# Building a minibinder around a tryptophan of properdin

A tryptophan on one strand of human properdin was the landmark of this site, offering a broad aromatic face and a ring NH able to donate a hydrogen bond. A 75-residue helical minibinder was modelled against it and the surrounding strands and loops. All structures and effects on binding described here came from computation, and none was measured.

The properdin sequence: MITEGAQAPRLLLPPLLLLLTLPATGSDPVLCFTQYEESSGKCKGLLGGGVSVEDCCLNTAFAYQKRSGGLCQPCRSPRWSLWSTWAPCSVTCSEGSQLRYRRCVGWNGQCSGKVAPGTLEWQLQACEDQQACP

The starting binder: HKAMVRILLRTIRILLRAMRAAKSKKTKYMIFGRIRGTAMRIHDIFEEYGSSRELMKTLIDLLKEVDKEKEKVDA

The two are predicted to dock like this:
């Protein structure tokens, strides 16, 4: 007869520690765009901000930026961009080196080599800018 | 912006020394990831503001040493 009367617990509110252990929502809000221009790597067709990446990327044709003017990421599966052109040779005479790069572009996955989206990869190559040194 | 690139290049030098000194492959790979992030920041500055031959050569020389260390870790 005494088993009835357990009070409904008012302890559903977590302590302050629970707030510290809960991460912010899965991602910070982003600027969401309707189009990723593959040729330029730019976001086009701004829809607005205050949206999670997950919500923006429900349409895999969309794209996002974390900050205005920042790196544009398409919502499609990640793949490596084309390599940039080679930068000019590092020296004006004798043997030098030149640099090119590519970037892992996409969302919700990895590029080959288990590389996360947004990550840059580089290559170095020998070059000669001028043969005669003083 | 050249001052910022020089700071980031110094950061890569420090990270490379830390990568060489690290005892585990896991730690070496973590440090490599930070080097990659720092190089990305330098690249973004070069894209927006242009580069100089001096700063580009310094970056390339550092990245050569990073590549050598990465190859050792991968072996």
């Amino acid at each position: 007869m005494i088993t009835e009367g357990a009070q409904a617990p008012r302890l559903l509110l977590p302590p302050l520690l629970l707030l510290l252990t809960l991460p912010a929502t899965g991602s910070d809000p982003v600027l969401c765009f309707t189009q990723y221009e593959e040729s330029s790597g730019k976001c086009k067709g701004l829809l607005g901000g205050g949206v999670s990446v997950e919500d923006c990327c429900l349409n895999t044709a969309f794209a996002y930026q974390k900050r205005s003017g920042g790196l544009c990421q398409p919502c499609r599966s990640p793949r490596w961009s084309l390599w940039s052109t080679w930068a000019p040779c590092s020296v004006t005479c004798s043997e030098g080196s030149q640099l090119r790069y590519r970037r892992c572009v996409g969302w919700n996955g990895q590029c080959s080599g288990k590389v996360a989206p947004g990550t840059l990869e580089w290559q170095l190559q020998a070059c000669e800018d001028q043969q005669a040194c003083p | 912006h050249k001052a910022m690139v020089r700071i980031l290049l110094r950061t890569i030098r420090i990270l490379l020394r830390a990568m060489r000194a690290a005892k585990s492959k896991k730690t070496k790979y973590m440090i490599f990831g930070r080097i990659r992030g720092t190089a990305m920041r330098i690249h973004d500055i070069f894209e927006e503001y242009g580069s100089s031959r001096e700063l580009m050569k310094t970056l390339i020389d550092l990245l050569k040493e990073v590549d050598k260390e990465k190859e050792k870790v991968d072996a």

At the start, the binder's second helix ran past target Thr119, Leu120, Tyr101 and Arg103, while its third helix lay along target Ser90, Ser97, Leu99 and Leu124. Both helices met the tryptophan, Trp122. Each step made one or two replacements in the parent, meaning the best design up to that point.

## Arginines and a methionine on the binding face

The first step paired R36I with R53H, and the predicted effect was strongly negative. In the parent, binder Arg36 lay against target Thr119, Leu120 and Trp122, and binder Arg53 hydrogen-bonded to the backbone of target Cys89. The variant could not be placed reliably on properdin. Both new side chains were shorter and may have lacked the reach for those contacts, but neither could be blamed individually. The starting design stayed.

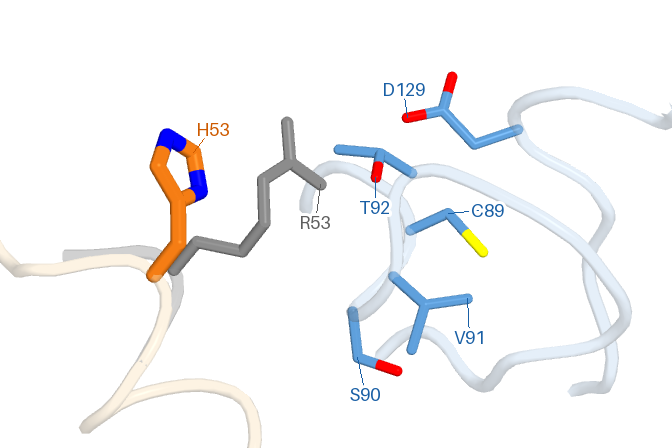
R53H, with the variant laid onto the earlier pose near target Cys89 and Ser90, showing the old side chain in gray, the new one in orange and target residues in blue. In every panel, a dashed line is a polar contact in that particular model; the text goes by what most predictions agree on, which may be fewer bonds.

R36Q and M40S came next, and together they were predicted to strengthen binding greatly. Binder Gln36 kept the contact with target Trp122 and formed a hydrogen bond to the backbone of Leu120. One helical turn along, binder Met40 had rested on target Thr119 and Leu120; serine still touched Leu120 and also hydrogen-bonded to target Arg103. Trading long, flexible side chains for shorter ones with polar partners plausibly suited this stretch, though the credit belonged to the pair. This design became the parent.

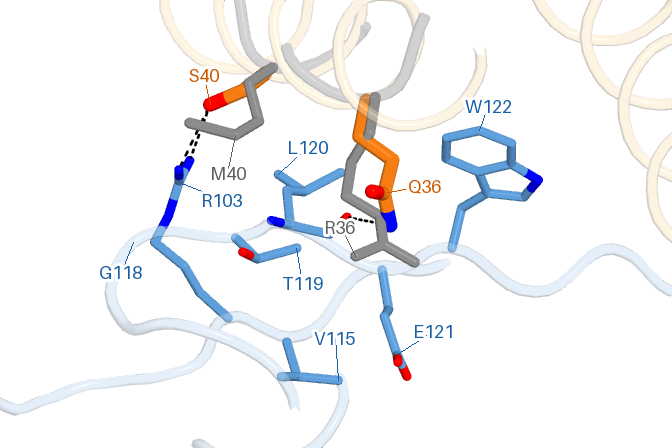
R36Q and M40S beside target Arg103, Thr119, Leu120 and Trp122.

## Both sides of the tryptophan

D67N, on the third helix, was expected to make little difference. The binder's aspartate hydrogen-bonded to target Trp122, and asparagine did the same. Either can offer an oxygen to the ring NH, so the negative charge appeared dispensable. The parent kept Asp67.

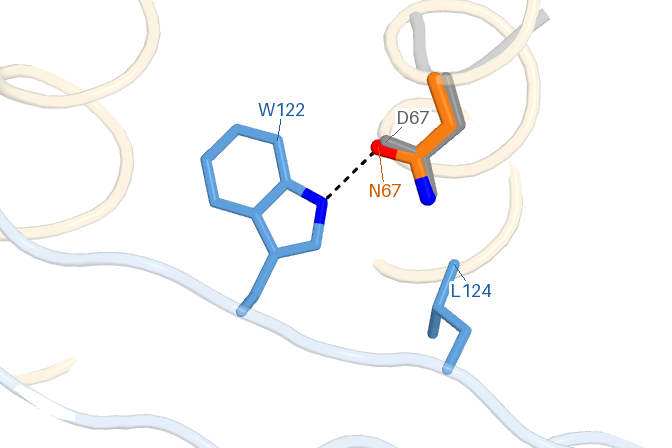
D67N near target Trp122 and Leu124.

On the second helix, F32Y was computed to be about neutral. Both the old and new rings rested against target Trp122, and the added hydroxyl found no target partner. Phe32 remained in the binder.

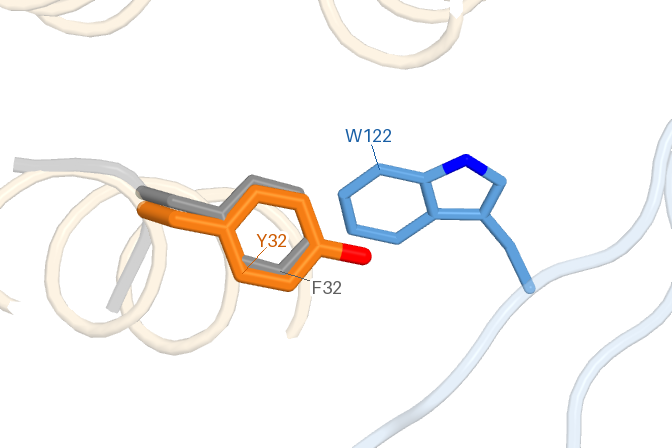
F32Y next to target Trp122.

Combining F32L with I60M was expected to hurt badly, and the pair was dropped. In the parent, binder Phe32 met target Trp122, while binder Ile60 sat on a strand surface formed by target Ser97, Gln98, Leu99 and Leu124. No dependable bound arrangement emerged for the variant. Losing the aromatic ring, exchanging a compact branched side chain for a flexible one, or both could have been responsible.

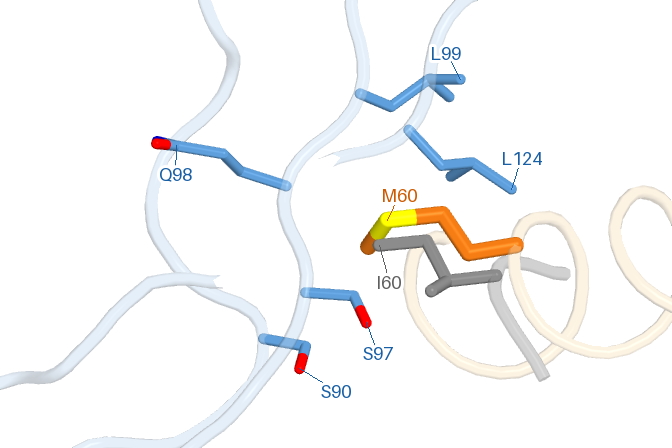
I60M among target Ser97, Gln98, Leu99 and Leu124.

## Between target Tyr101 and Leu120

The replacement H43L was computed to be favorable. Like the histidine before it, binder Leu43 lay against target Tyr101 and Leu120, and a fully nonpolar side chain probably matched those neighbors better. Nearby contacts shifted too: binder Glu47 gained a contact with target Tyr101 and a salt bridge to Arg103, and the backbone of binder Ser40 hydrogen-bonded to that same arginine. Binder Ala39 lost its contact with target Trp122. Leu43 was carried forward.

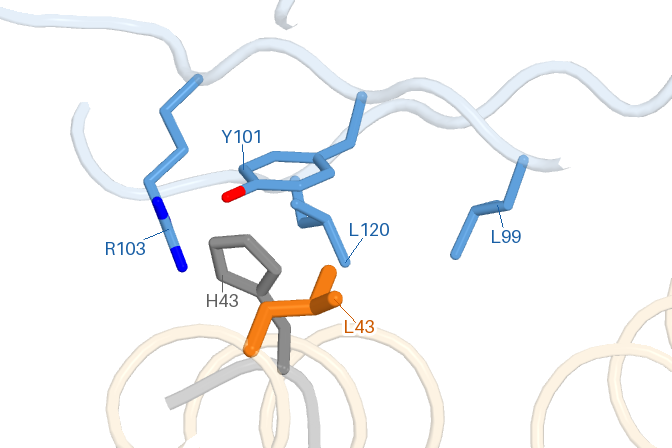
H43L with target Leu99, Tyr101, Arg103 and Leu120.

## The third helix at the tryptophan

With D67T, predicted binding stayed about level. Threonine preserved the hydrogen bond to target Trp122, though it no longer lay against the ring as aspartate had, and binder Leu63 picked up target Leu99. Together with the asparagine result, this suggested that several small polar residues could serve here. The parent was unchanged.

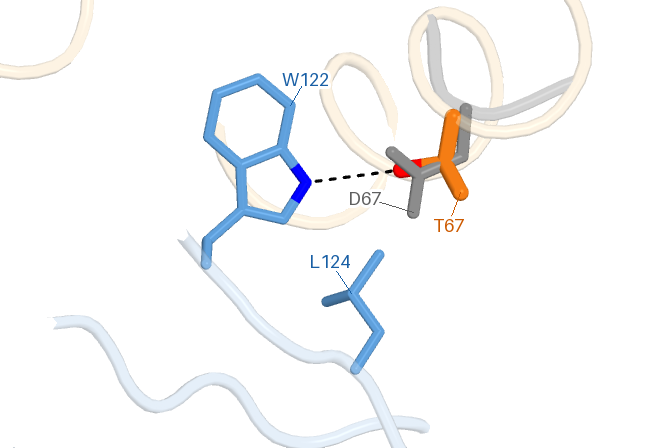
D67T beside target Trp122 and Leu124.

The V66Q variant was expected to be a much weaker binder. Binder Val66 had pressed against target Trp122, whereas glutamine only grazed it. Although binder Ala39 regained the tryptophan, Phe32 lost it; the binder also gave up the Ser40 backbone bond to target Arg103 and the Glu47 contact with target Tyr101. A compact hydrophobic residue here seemed to help seat both helices, and valine was retained.

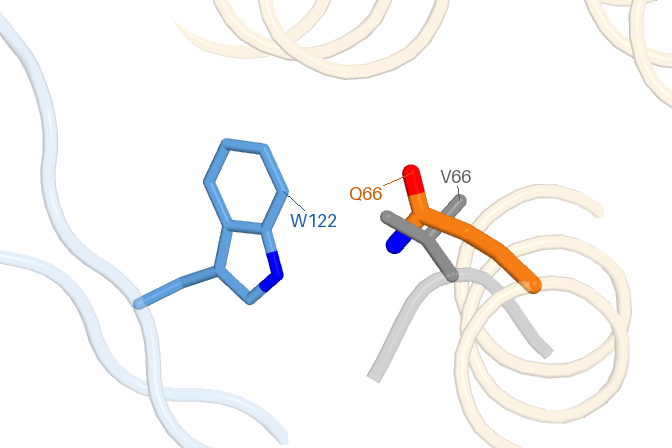
V66Q next to target Trp122.

## Around target Arg103 and Leu71

D44E and L63T, made together, had no clear predicted effect. Binder Asp44 had formed a salt bridge with target Arg103; the longer glutamate paired with target Arg67 instead and touched Leu71. Binder Thr63 kept the leucine's contact with target Trp122 and added Leu99. Elsewhere, binder Ile60 traded target Leu124 for Ser90, binder Ala39 gained target Trp122, and binder Arg53 lost target Thr92. Gains and losses may have cancelled, and neither replacement was kept.

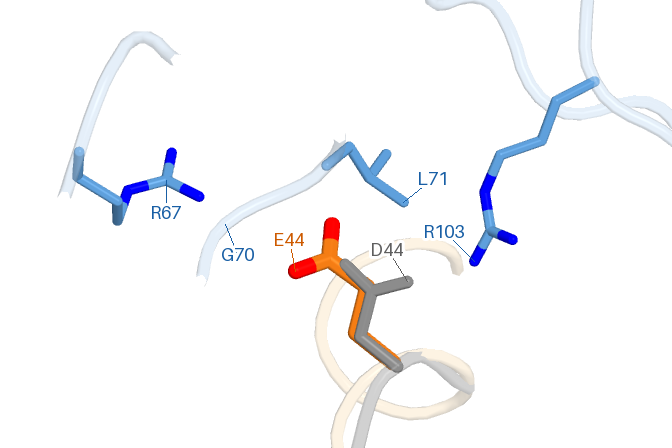
D44E among target Arg67, Gly70, Leu71 and Arg103.

At the same position, D44L was expected to help. It removed the salt bridge to target Arg103, and the leucine settled against that arginine and Leu71 in a neighboring target loop. Arginine has a hydrocarbon stem as well as a charged tip, and the parent already supplied it with polar partners in Ser40 and Glu47. Nonpolar contact may therefore have been worth more than another negative charge. Leu44 joined the parent.

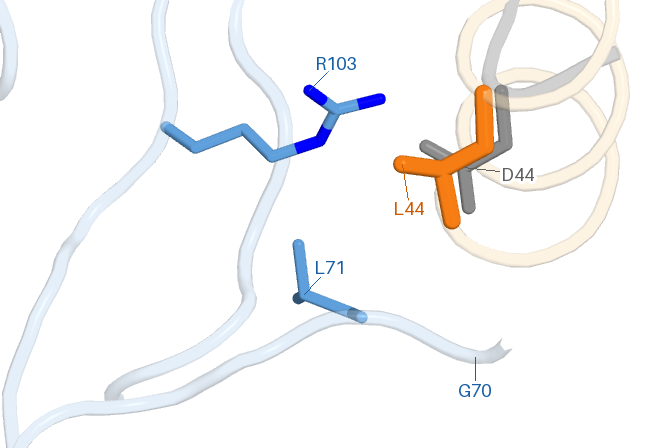
D44L with target Gly70, Leu71 and Arg103.

## The hydrophobic rim of the tryptophan

For A39L, the predicted effect was negative. Binder Ala39 only brushed target Leu120, and leucine reached both Leu120 and Trp122. However, binder Ser40 lost its contact with target Leu120, as did binder Lys64 with target Leu124. The extra bulk may have propped the helices away from their other partners, so that a local gain cost more elsewhere. Alanine stayed.

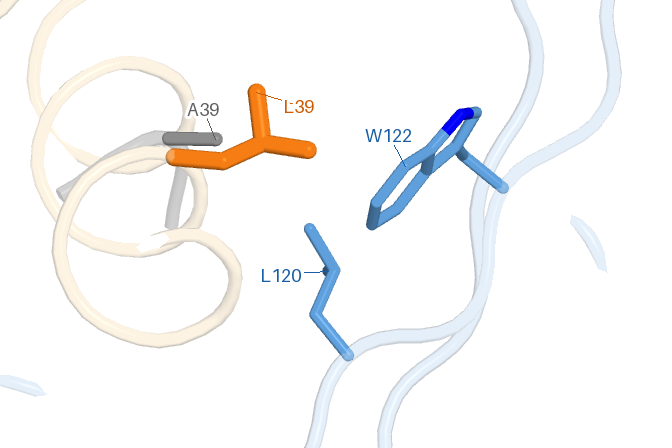
A39L facing target Leu120 and Trp122.

F32M was predicted to weaken binding and was set aside. Where the binder's phenylalanine had leaned on target Trp122, methionine made no lasting contact with properdin. Since tyrosine had been tolerated, the position seemed to call for a flat, rigid ring, with hydrophobicity alone falling short. The earlier pair containing F32L was consistent with that reading.

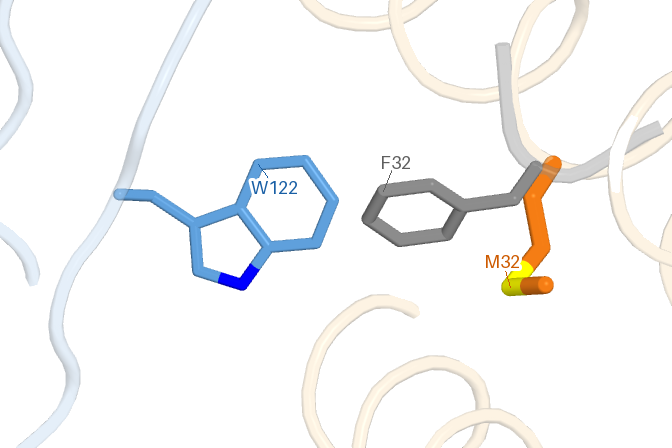
F32M beside target Trp122.

Across on the third helix, L63F was computed to be neither favorable nor unfavorable. Phenylalanine maintained the leucine's contact with target Trp122 and extended to target Leu99. There was apparently room for a ring but no clear reward for one, and the binder kept Leu63.

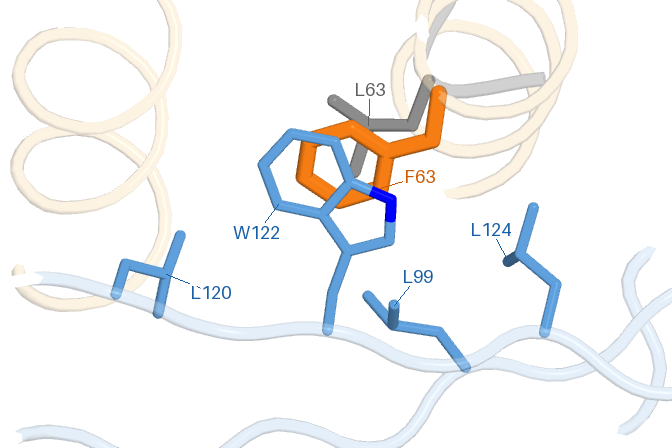
L63F among target Leu99, Leu120, Trp122 and Leu124.

The next step, L63Y, was computed to be highly unfavorable. Tyrosine still touched target Trp122, and binder Leu59 now did too. On the binder's second helix, though, Phe32 and Gln36 both lost the tryptophan, and the Ser40 backbone lost its bond to target Arg103. The comparison with phenylalanine pointed to the hydroxyl, whose length or need for a polar partner may have disturbed the fit. The replacement was discarded.

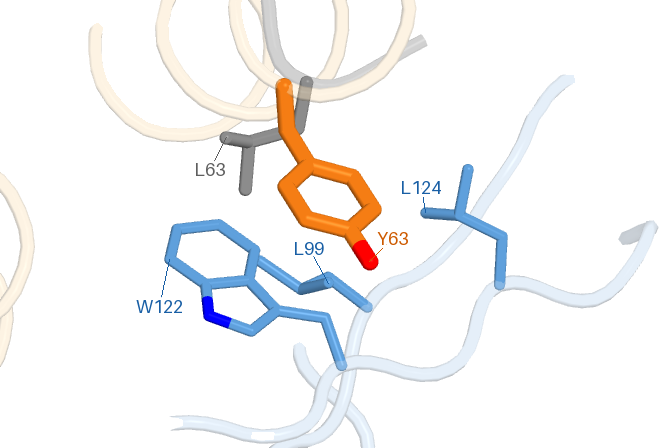
L63Y near target Leu99, Trp122 and Leu124.

## The connecting loop and the flanks of the helices

S52D left expected binding essentially as it was. This binder position lay in the loop between the second and third helices, where neither serine nor aspartate held a consistent contact with properdin. The new charge had no evident partner, and serine was kept.

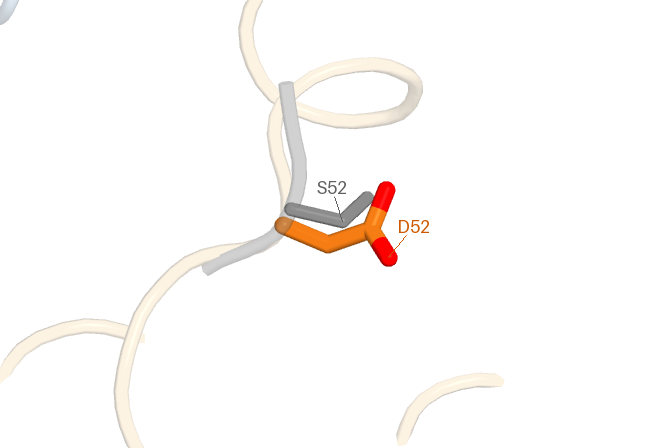
S52D in the binder's loop, with no target residue close enough to be drawn.

I35R, on the second helix, was predicted to weaken binding sharply. Binder Ile35 had only skimmed target Trp122, and arginine found no stable target contact. The surrounding interface rearranged: binder Phe32 left the tryptophan as binder Ala39 and Leu43 met it, and binder Ser40 exchanged its hydrogen bonds to target Arg103 for one to the backbone of target Leu120. A long, charged residue may have shifted the helix, suggesting that isoleucine had a supporting role. It remained in the parent.

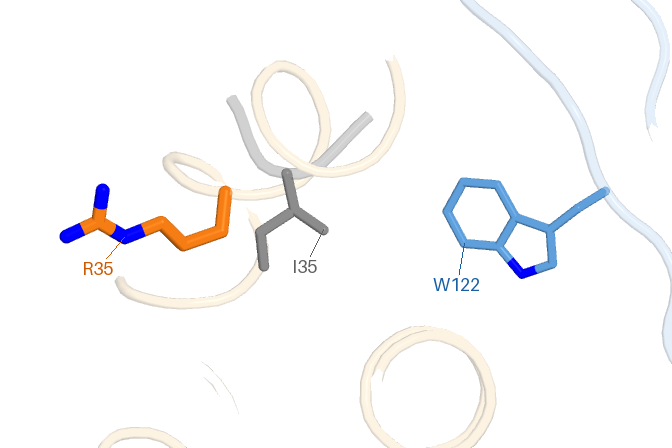
I35R near target Trp122.

K64W was expected neither to help nor to hurt appreciably. Binder Lys64 hydrogen-bonded to target Ser97 and lay along Leu124. Tryptophan, which also combines a hydrogen bond donor with a nonpolar body, reproduced both interactions and rested against Ser97 as well. Its larger surface brought no clear benefit, so lysine stayed.

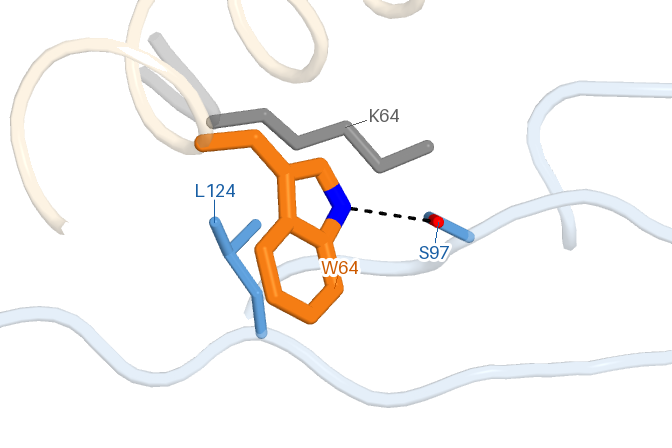
K64W beside target Ser97 and Leu124.

The design carrying A3K and Q36R was expected to be a weaker binder and was not adopted. Position 3, on the binder's first helix, had no persistent target contact with either side chain. Restoring binder Arg36 preserved contact with target Trp122 and added Thr119, but sacrificed glutamine's hydrogen bond to the backbone of target Leu120. That loss was the likelier cause and agreed with the earlier R36Q pair, although neither step tested position 36 alone.

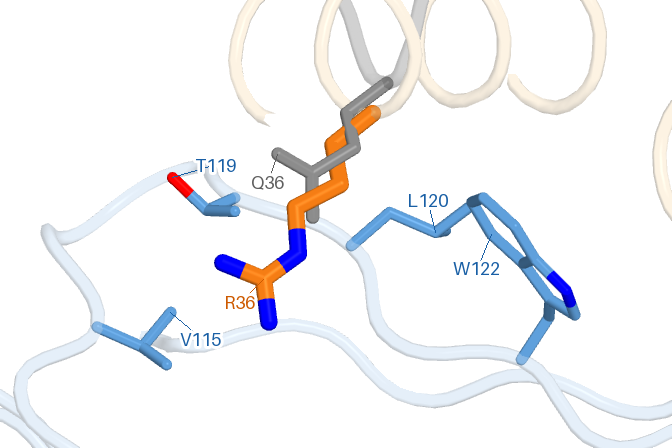
Q36R with target Val115, Thr119, Leu120 and Trp122.

## The whole interface

The best design carried R36Q, M40S, H43L and D44L, all on the second helix. It was expected to be a far stronger binder than the starting design, and its interface was modelled with confidence.

Its sequence: HKAMVRILLRTIRILLRAMRAAKSKKTKYMIFGRIQGTASRILLIFEEYGSSRELMKTLIDLLKEVDKEKEKVDA

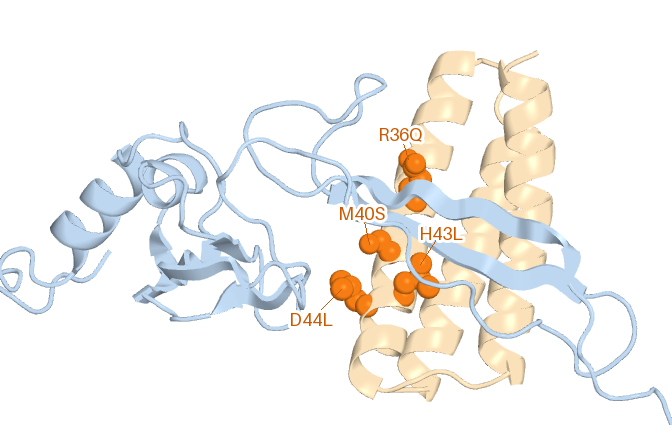
The final complex, with properdin in pale blue, the binder in pale orange and the side chains that differ from the start as orange spheres.

The predictions favored a binder that enclosed target Trp122 from both helices. On the binder, that meant an aromatic ring at 32, a compact hydrophobic residue at 66, leucine or phenylalanine at 63, and a small hydrogen-bonding residue at 67, charged or not. Threonine at 63 was also tolerated within a pair.

Along the second helix, the preferred pattern matched polar groups to specific partners: binder Gln36 to the backbone of target Leu120, and binder Ser40 and Glu47 to target Arg103. Leucines were favored at binder positions 43 and 44, the former against target Tyr101 and Leu120 and the latter against target Leu71 and Arg103. On the third helix, binder Ile60 covered the strand surface around target Leu99, and either lysine or tryptophan at 64 could span target Ser97 and Leu124.

The predictions disfavored methionine at binder position 32, arginine at 35, leucine's bulk at 39, tyrosine at 63 and glutamine at 66. All of these bordered the target's tryptophan, and most broke its contact with binder position 32, making that contact one to preserve whenever a neighboring residue is replaced.